# Nanobody mutants against Helicobacter holo-[acyl-carrier-protein] synthase

The target is holo-[acyl-carrier-protein] synthase from Helicobacter.

Target sequence: MEIGVDIVSIFRIKKILDKHADAFLKKFLSLEEIALTKYNPQTIAGFWAAKEACSKALGVGIGKHLSFLDIQLTKNHNNAPLITLINNKMEYFEIKNLKVSITHETEFAIAVVIAQ

Starting nanobody: EVQLVESGGGLVQPGRSLTLSCAASGFTFSLTLMGWYRQAPGKQRELVALIFNKATRYADSVKGRFTISRDNAKNSIYLQMNSLRPEDTALYYCAKVNPNYDRPLASSVDYWGQGTQVTVSS

All structures and changes in binding described here are computed, not measured.

## 1. R57N

With R57N in place, predicted binding falls sharply. In the starting design, R57 of CDR2 forms a salt bridge with target E32. Asparagine is shorter and neutral, and the mutant cannot be placed reliably on the target, which suggests that the charge pair is an anchor. The starting design remains the current lead.

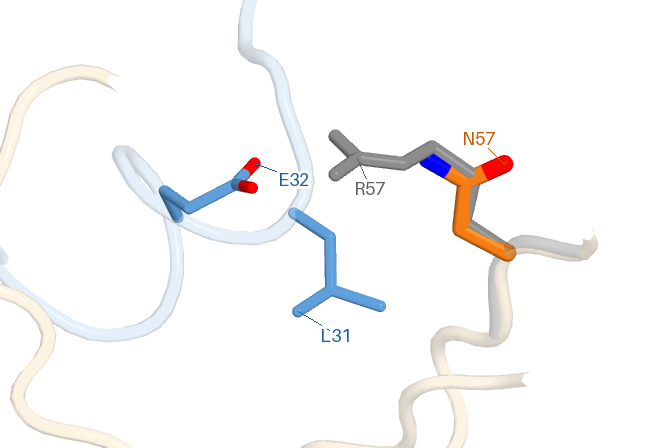
R57N overlaid on the earlier pose near target L31 and E32, with the old side chain gray, the new one orange and target residues blue. The close-ups each come from a single predicted structure, whose polar contacts are dashed; a bond that most other predictions lack is treated as absent in the text.

## 2. F52I

A quick pass on F52I predicts that it helps binding. Isoleucine covers the same largely hydrophobic patch as phenylalanine: target L31, I34, A35 and Y39. Nearby, binder N53 and K54 reach target D22, with K54 adding a backbone hydrogen bond. Hydrogen bonds to target K38 and Y39 disappear, as does binder L50's packing against target L31. The smaller side chain may let CDR2 settle more favorably. This mutant becomes the current lead.

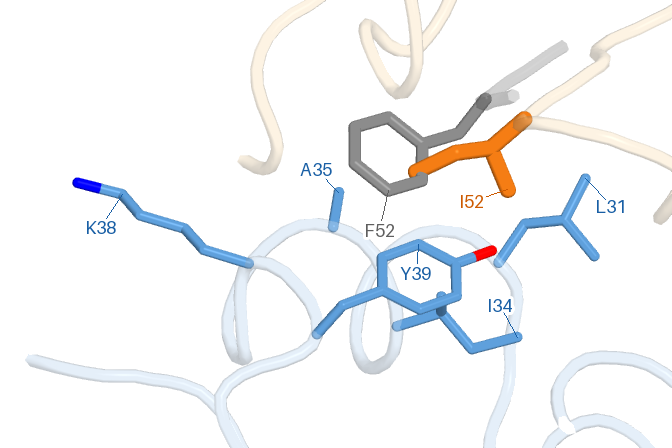
F52I among target L31, I34, A35, K38 and Y39.

## 3. L33G+Y101L

L33G+Y101L in the binder greatly weakens modelled binding. In the current lead, binder L33 rests against target L31 and A35, and binder Y101 against target K75. Glycine removes one side chain and leucine replaces a broad ring, so packing could suffer at both sites. No dependable bound arrangement emerges, the two effects cannot be separated, and neither mutation is kept.

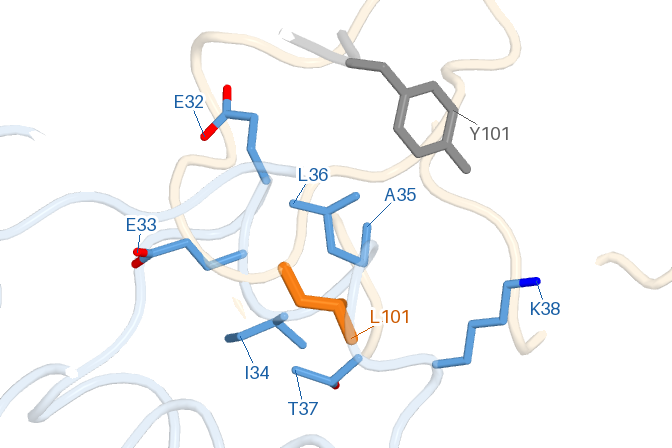
Y101L overlaid on the earlier pose, with target residues E32 through K38.

## 4. I52L

Incorporating I52L is expected to reduce affinity. Leucine still meets target I34, A35 and Y39 but leaves target L31. Binder A55 trades target L31 for D22, while binder L33 and K54 lose packing against target A35 and D22, respectively. Since the two isomers are similarly hydrophobic, shape probably makes the difference. I52 stays.

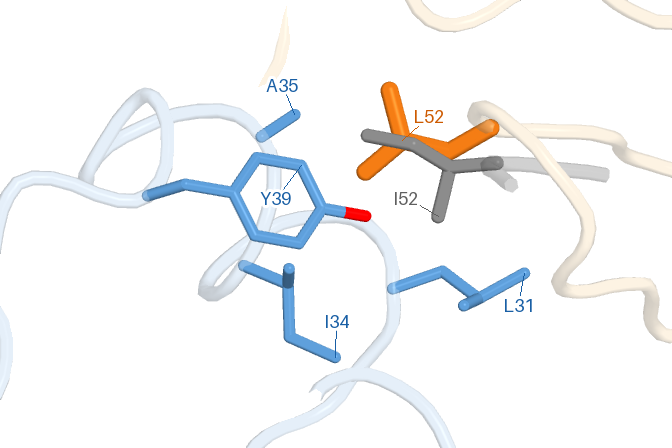
I52L beside target L31, I34, A35 and Y39.

## 5. A55K

Once A55K is made, the binder is predicted to grip far more loosely than the current lead does. Binder A55 lies against target K26 and L31, so lysine would bring a positive charge beside another lysine and a hydrophobic side chain. That mismatch is a plausible cause, though the mutant's placement is too uncertain to show it. The mutation is dropped.

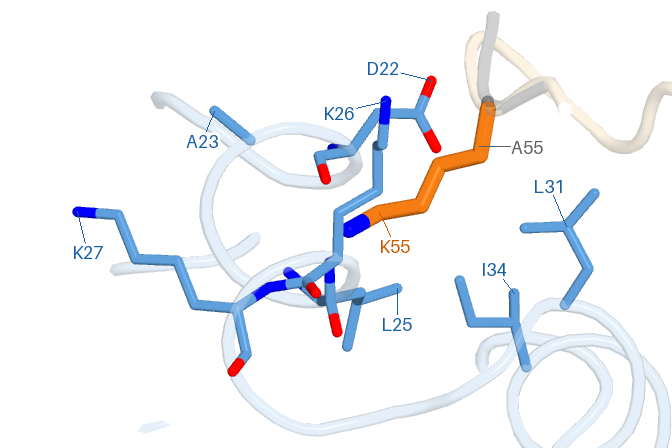
A55K overlaid on the earlier pose near target D22, K26, K27 and L31.

## 6. A55Y

With A55Y in place, computed binding falls. Tyrosine keeps alanine's contacts, extends to target L25, I34 and Y39, and hydrogen-bonds to target D22. Binder N53 switches its hydrogen bond from D22 to Y39, binder I52 loses target I34, and binder L33 loses target A35. The ring seems to gain its contacts at its neighbors' expense, and the current lead stands.

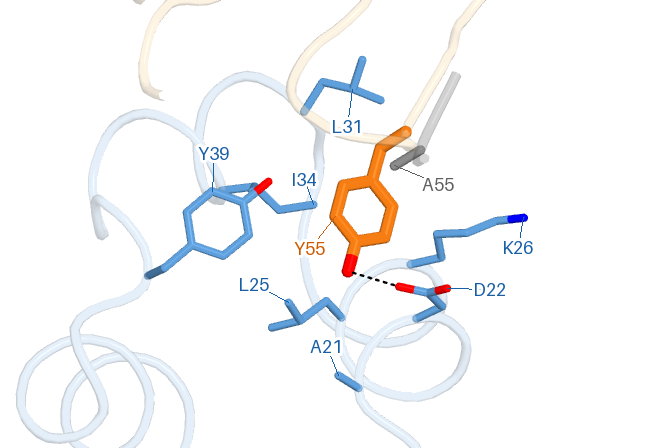
A55Y among target D22, L25, K26, L31, I34 and Y39.

## 7. P104E

On a quick pass, P104E seems to hurt predicted binding badly. P104, in the binder's CDR3, sits against Q72 and T84 on the target's strands. Glutamate replaces a compact ring that restrains the backbone with a flexible, charged chain, which may cost both packing and loop shape. The mutant has no trustworthy placement, and proline stays.

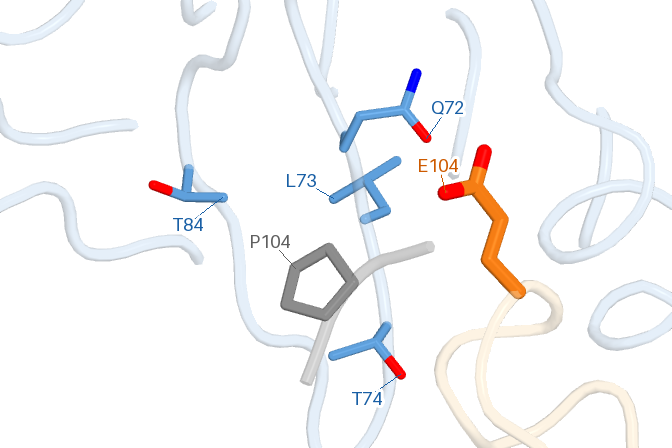
P104E overlaid on the earlier pose near target Q72, L73, T74 and T84.

## 8. L31N

L31N in the binder strengthens predicted binding. This CDR1 position touches target Y39 both before and after. The contacts change instead at binder N53, which leaves target D22 and hydrogen-bonds to Y39. A polar residue at position 31 may suit the surroundings of the tyrosine and favor that arrangement. The current lead is now F52I+L31N.

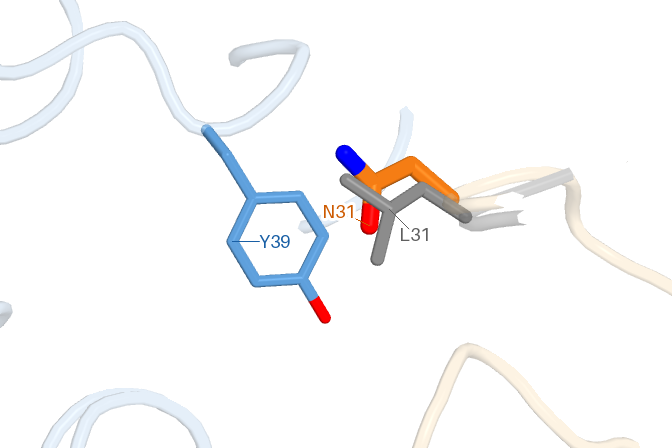
Binder mutation L31N beside target Y39.

## 9. N53H

Incorporating N53H lowers the computed affinity. Histidine leans against target D22 and Y39 but lacks asparagine's hydrogen bond to Y39. The small amide probably offers a bonding geometry that the ring cannot match here, and N53 is retained.

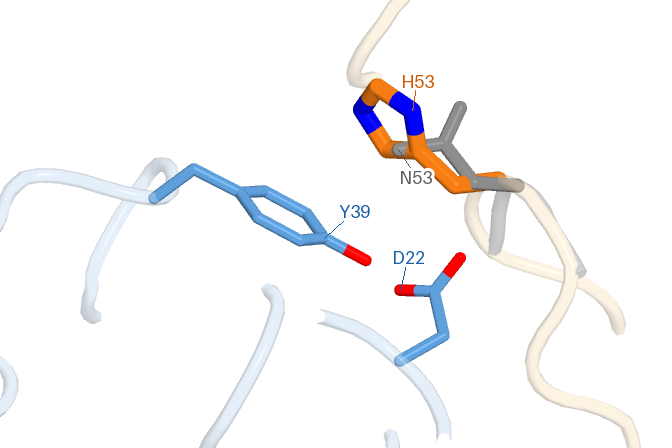
N53H with target D22 and Y39.

## 10. A55I

Once A55I is made, the binder is expected to grip about as tightly as the current lead does. Alanine here contacts only target L31, while isoleucine also reaches target D22 and K26. Binder K54 loses its packing against D22, which may offset the gain. The mutation is not carried forward.

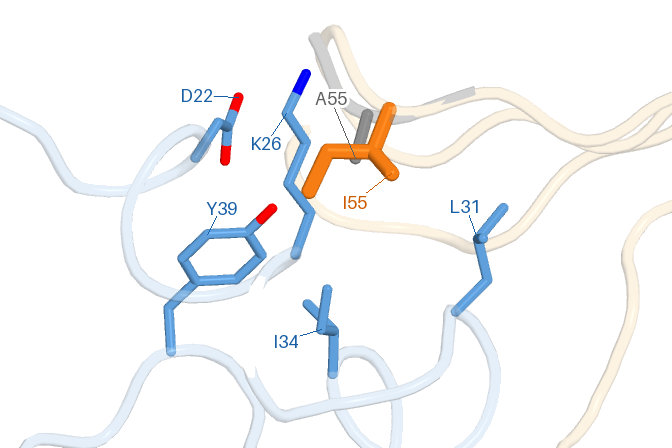
A55I among target D22, K26, L31, I34 and Y39.

## 11. N100I

With N100I in place, modelled binding falls. Binder N100, in CDR3, only grazes target T74, whereas I100 makes a backbone hydrogen bond to T74 and rests against target K75. These added contacts do not explain the decline. The current lead keeps N100.

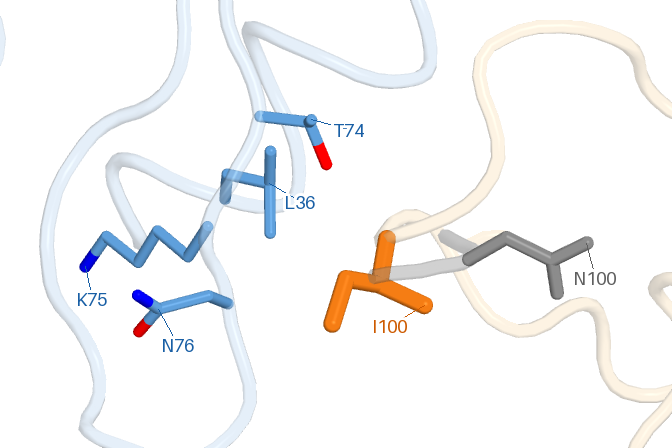
N100I near target L36, T74, K75 and N76.

## 12. A55L+R103K

A quick pass on A55L+R103K points to better predicted binding. Binder L55 spans target D22, K26 and L31, where alanine meets only L31, and binder K54 gives up packing against D22. Binder position 103 just brushes target T74 with either side chain.

Leucine may fill this space without the crowding of an aromatic ring. However, isoleucine reaches the same residues with no gain, and neither mutation is tested alone, so the credit belongs to the pair. Both join the current lead.

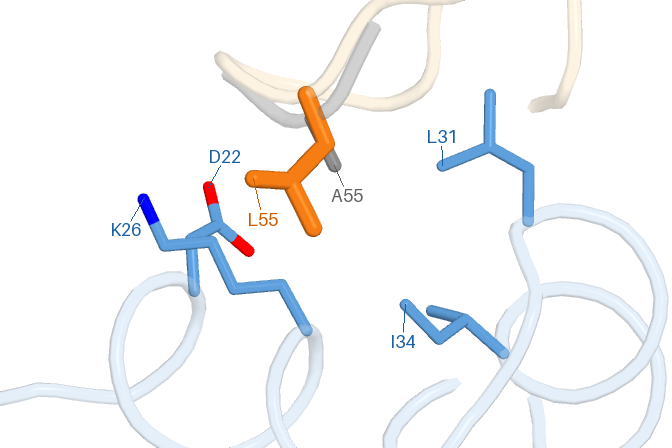
A55L among target D22, K26, L31 and I34.

## 13. L50F

L50F in the binder severely weakens computed binding. Binder L50 makes only glancing contact with target L31 and E32, yet the phenylalanine mutant finds no convincing bound position. There may be too little room for a ring so near the salt bridge to E32. L50 stays.

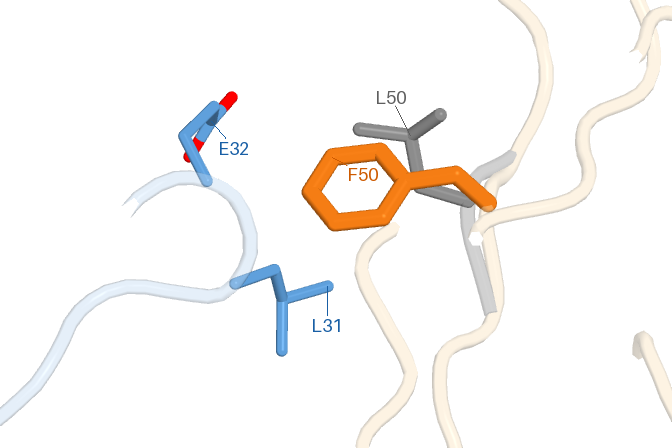
L50F overlaid on the earlier pose near target L31 and E32.

## 14. I52M+N53K

Incorporating I52M+N53K is predicted to cut affinity steeply. Methionine keeps target A35 and Y39 but loses target L31 and I34, and lysine touches Y39 without the hydrogen bond. Binder N31 also leaves Y39, and the backbone hydrogen bond between binder D102 and target K75 breaks. Poorer hydrophobic coverage and lost polar contacts may both contribute. Neither mutation is kept.

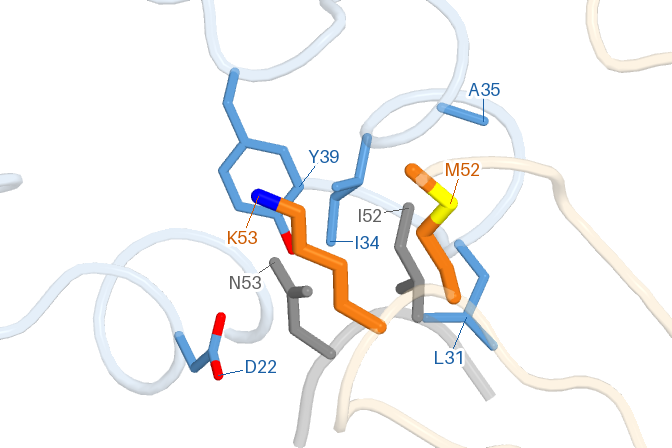
I52M+N53K with target D22, L31, I34, A35 and Y39.

## 15. L55W+Y101L

Once L55W+Y101L is made, the modelled grip is far looser than the current lead's. Tryptophan spreads onto target L25, I34 and Y39, and binder K54 regains packing against target D22. Meanwhile, Y39 loses its contact with binder I52 and its hydrogen bond to binder N53.

In CDR3, Y101's packing against target L36 and K75 gives way to faint leucine contacts around K75, and binder D102 loses its backbone bond there. Crowding at one site and thin packing at the other are both plausible causes. The pair is dropped.

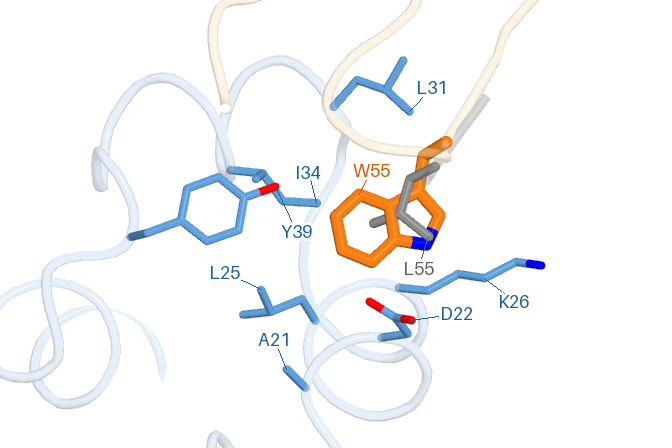
L55W among target D22, L25, K26, L31, I34 and Y39.

## 16. S107R

With S107R in place, predicted binding stays about level. Serine scarcely reaches target E32, while arginine lies against it and forms a salt bridge, and binder Y101 gains contact with target N76. E32 already pairs with binder R57 in the current lead, so another positive partner may add little. The mutation is not adopted.

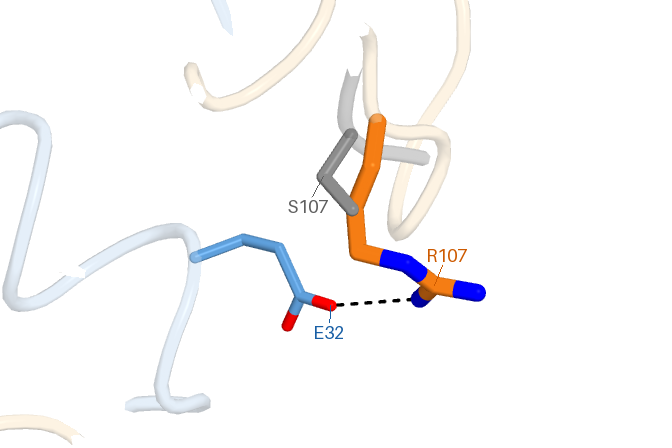
S107R beside target E32.

## 17. N53K+D102Q

A quick pass on N53K+D102Q predicts that it hurts binding. Lysine again touches target Y39 without a hydrogen bond. Glutamine meets target Q72 and I86, but the backbone bond to target K75 is gone. The binder shifts, pulling its Y101 off K75 and its P104 off target T74 and T84. The new contacts apparently fail to repay these losses, and either mutation could be responsible. The current lead is unchanged.

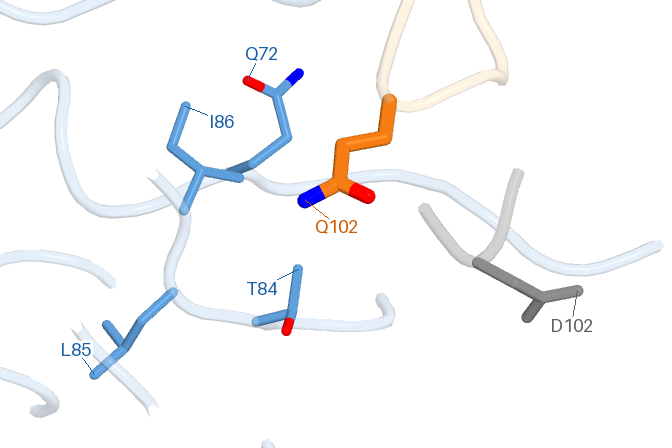
D102Q near target Q72, T84, L85 and I86, with the earlier binder overlaid on the new pose.

## Final design

The best design overall is mutant 12, which carries L31N+F52I+A55L+R103K. It is predicted to bind far better than the starting nanobody, and its interface is modelled with confidence.

Final sequence: EVQLVESGGGLVQPGRSLTLSCAASGFTFSNTLMGWYRQAPGKQRELVALIINKLTRYADSVKGRFTISRDNAKNSIYLQMNSLRPEDTALYYCAKVNPNYDKPLASSVDYWGQGTQVTVSS

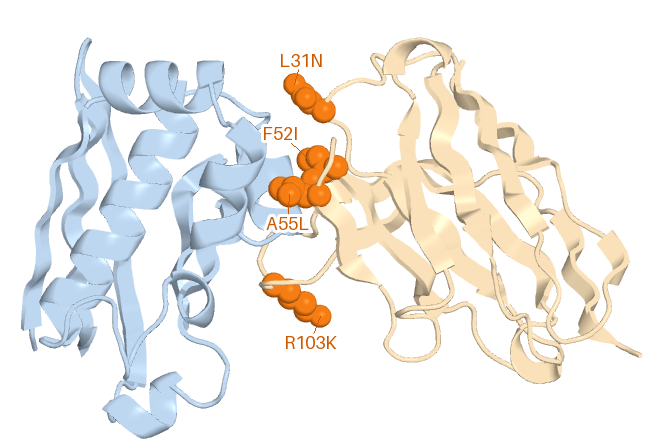
The final complex, with the target pale blue, the binder pale orange and side chains that differ from the start as orange spheres.

## What this target wants

On the target's helical patch of L31, I34 and A35, the predictions favor medium-sized aliphatic side chains: isoleucine at binder position 52, flanked by leucines at 33 and 55, though L55 is tested only alongside K103. Around this patch they favor arginine at binder 57 to pair with target E32, and asparagines at binder 31 and 53 beside target Y39.

In the binder's CDR3, the predictions favor keeping P104 against target Q72, T74 and T84. They also support keeping Y101 against target L36 and K75, and D102's backbone bond to K75, although that evidence comes from paired mutations.

In the binder, they argue against lysine or large aromatics at 55, phenylalanine at 50, histidine at 53, isoleucine at 100 and glutamate at 104. Extra contacts alone do not reliably improve predicted binding, especially when neighboring residues lose theirs.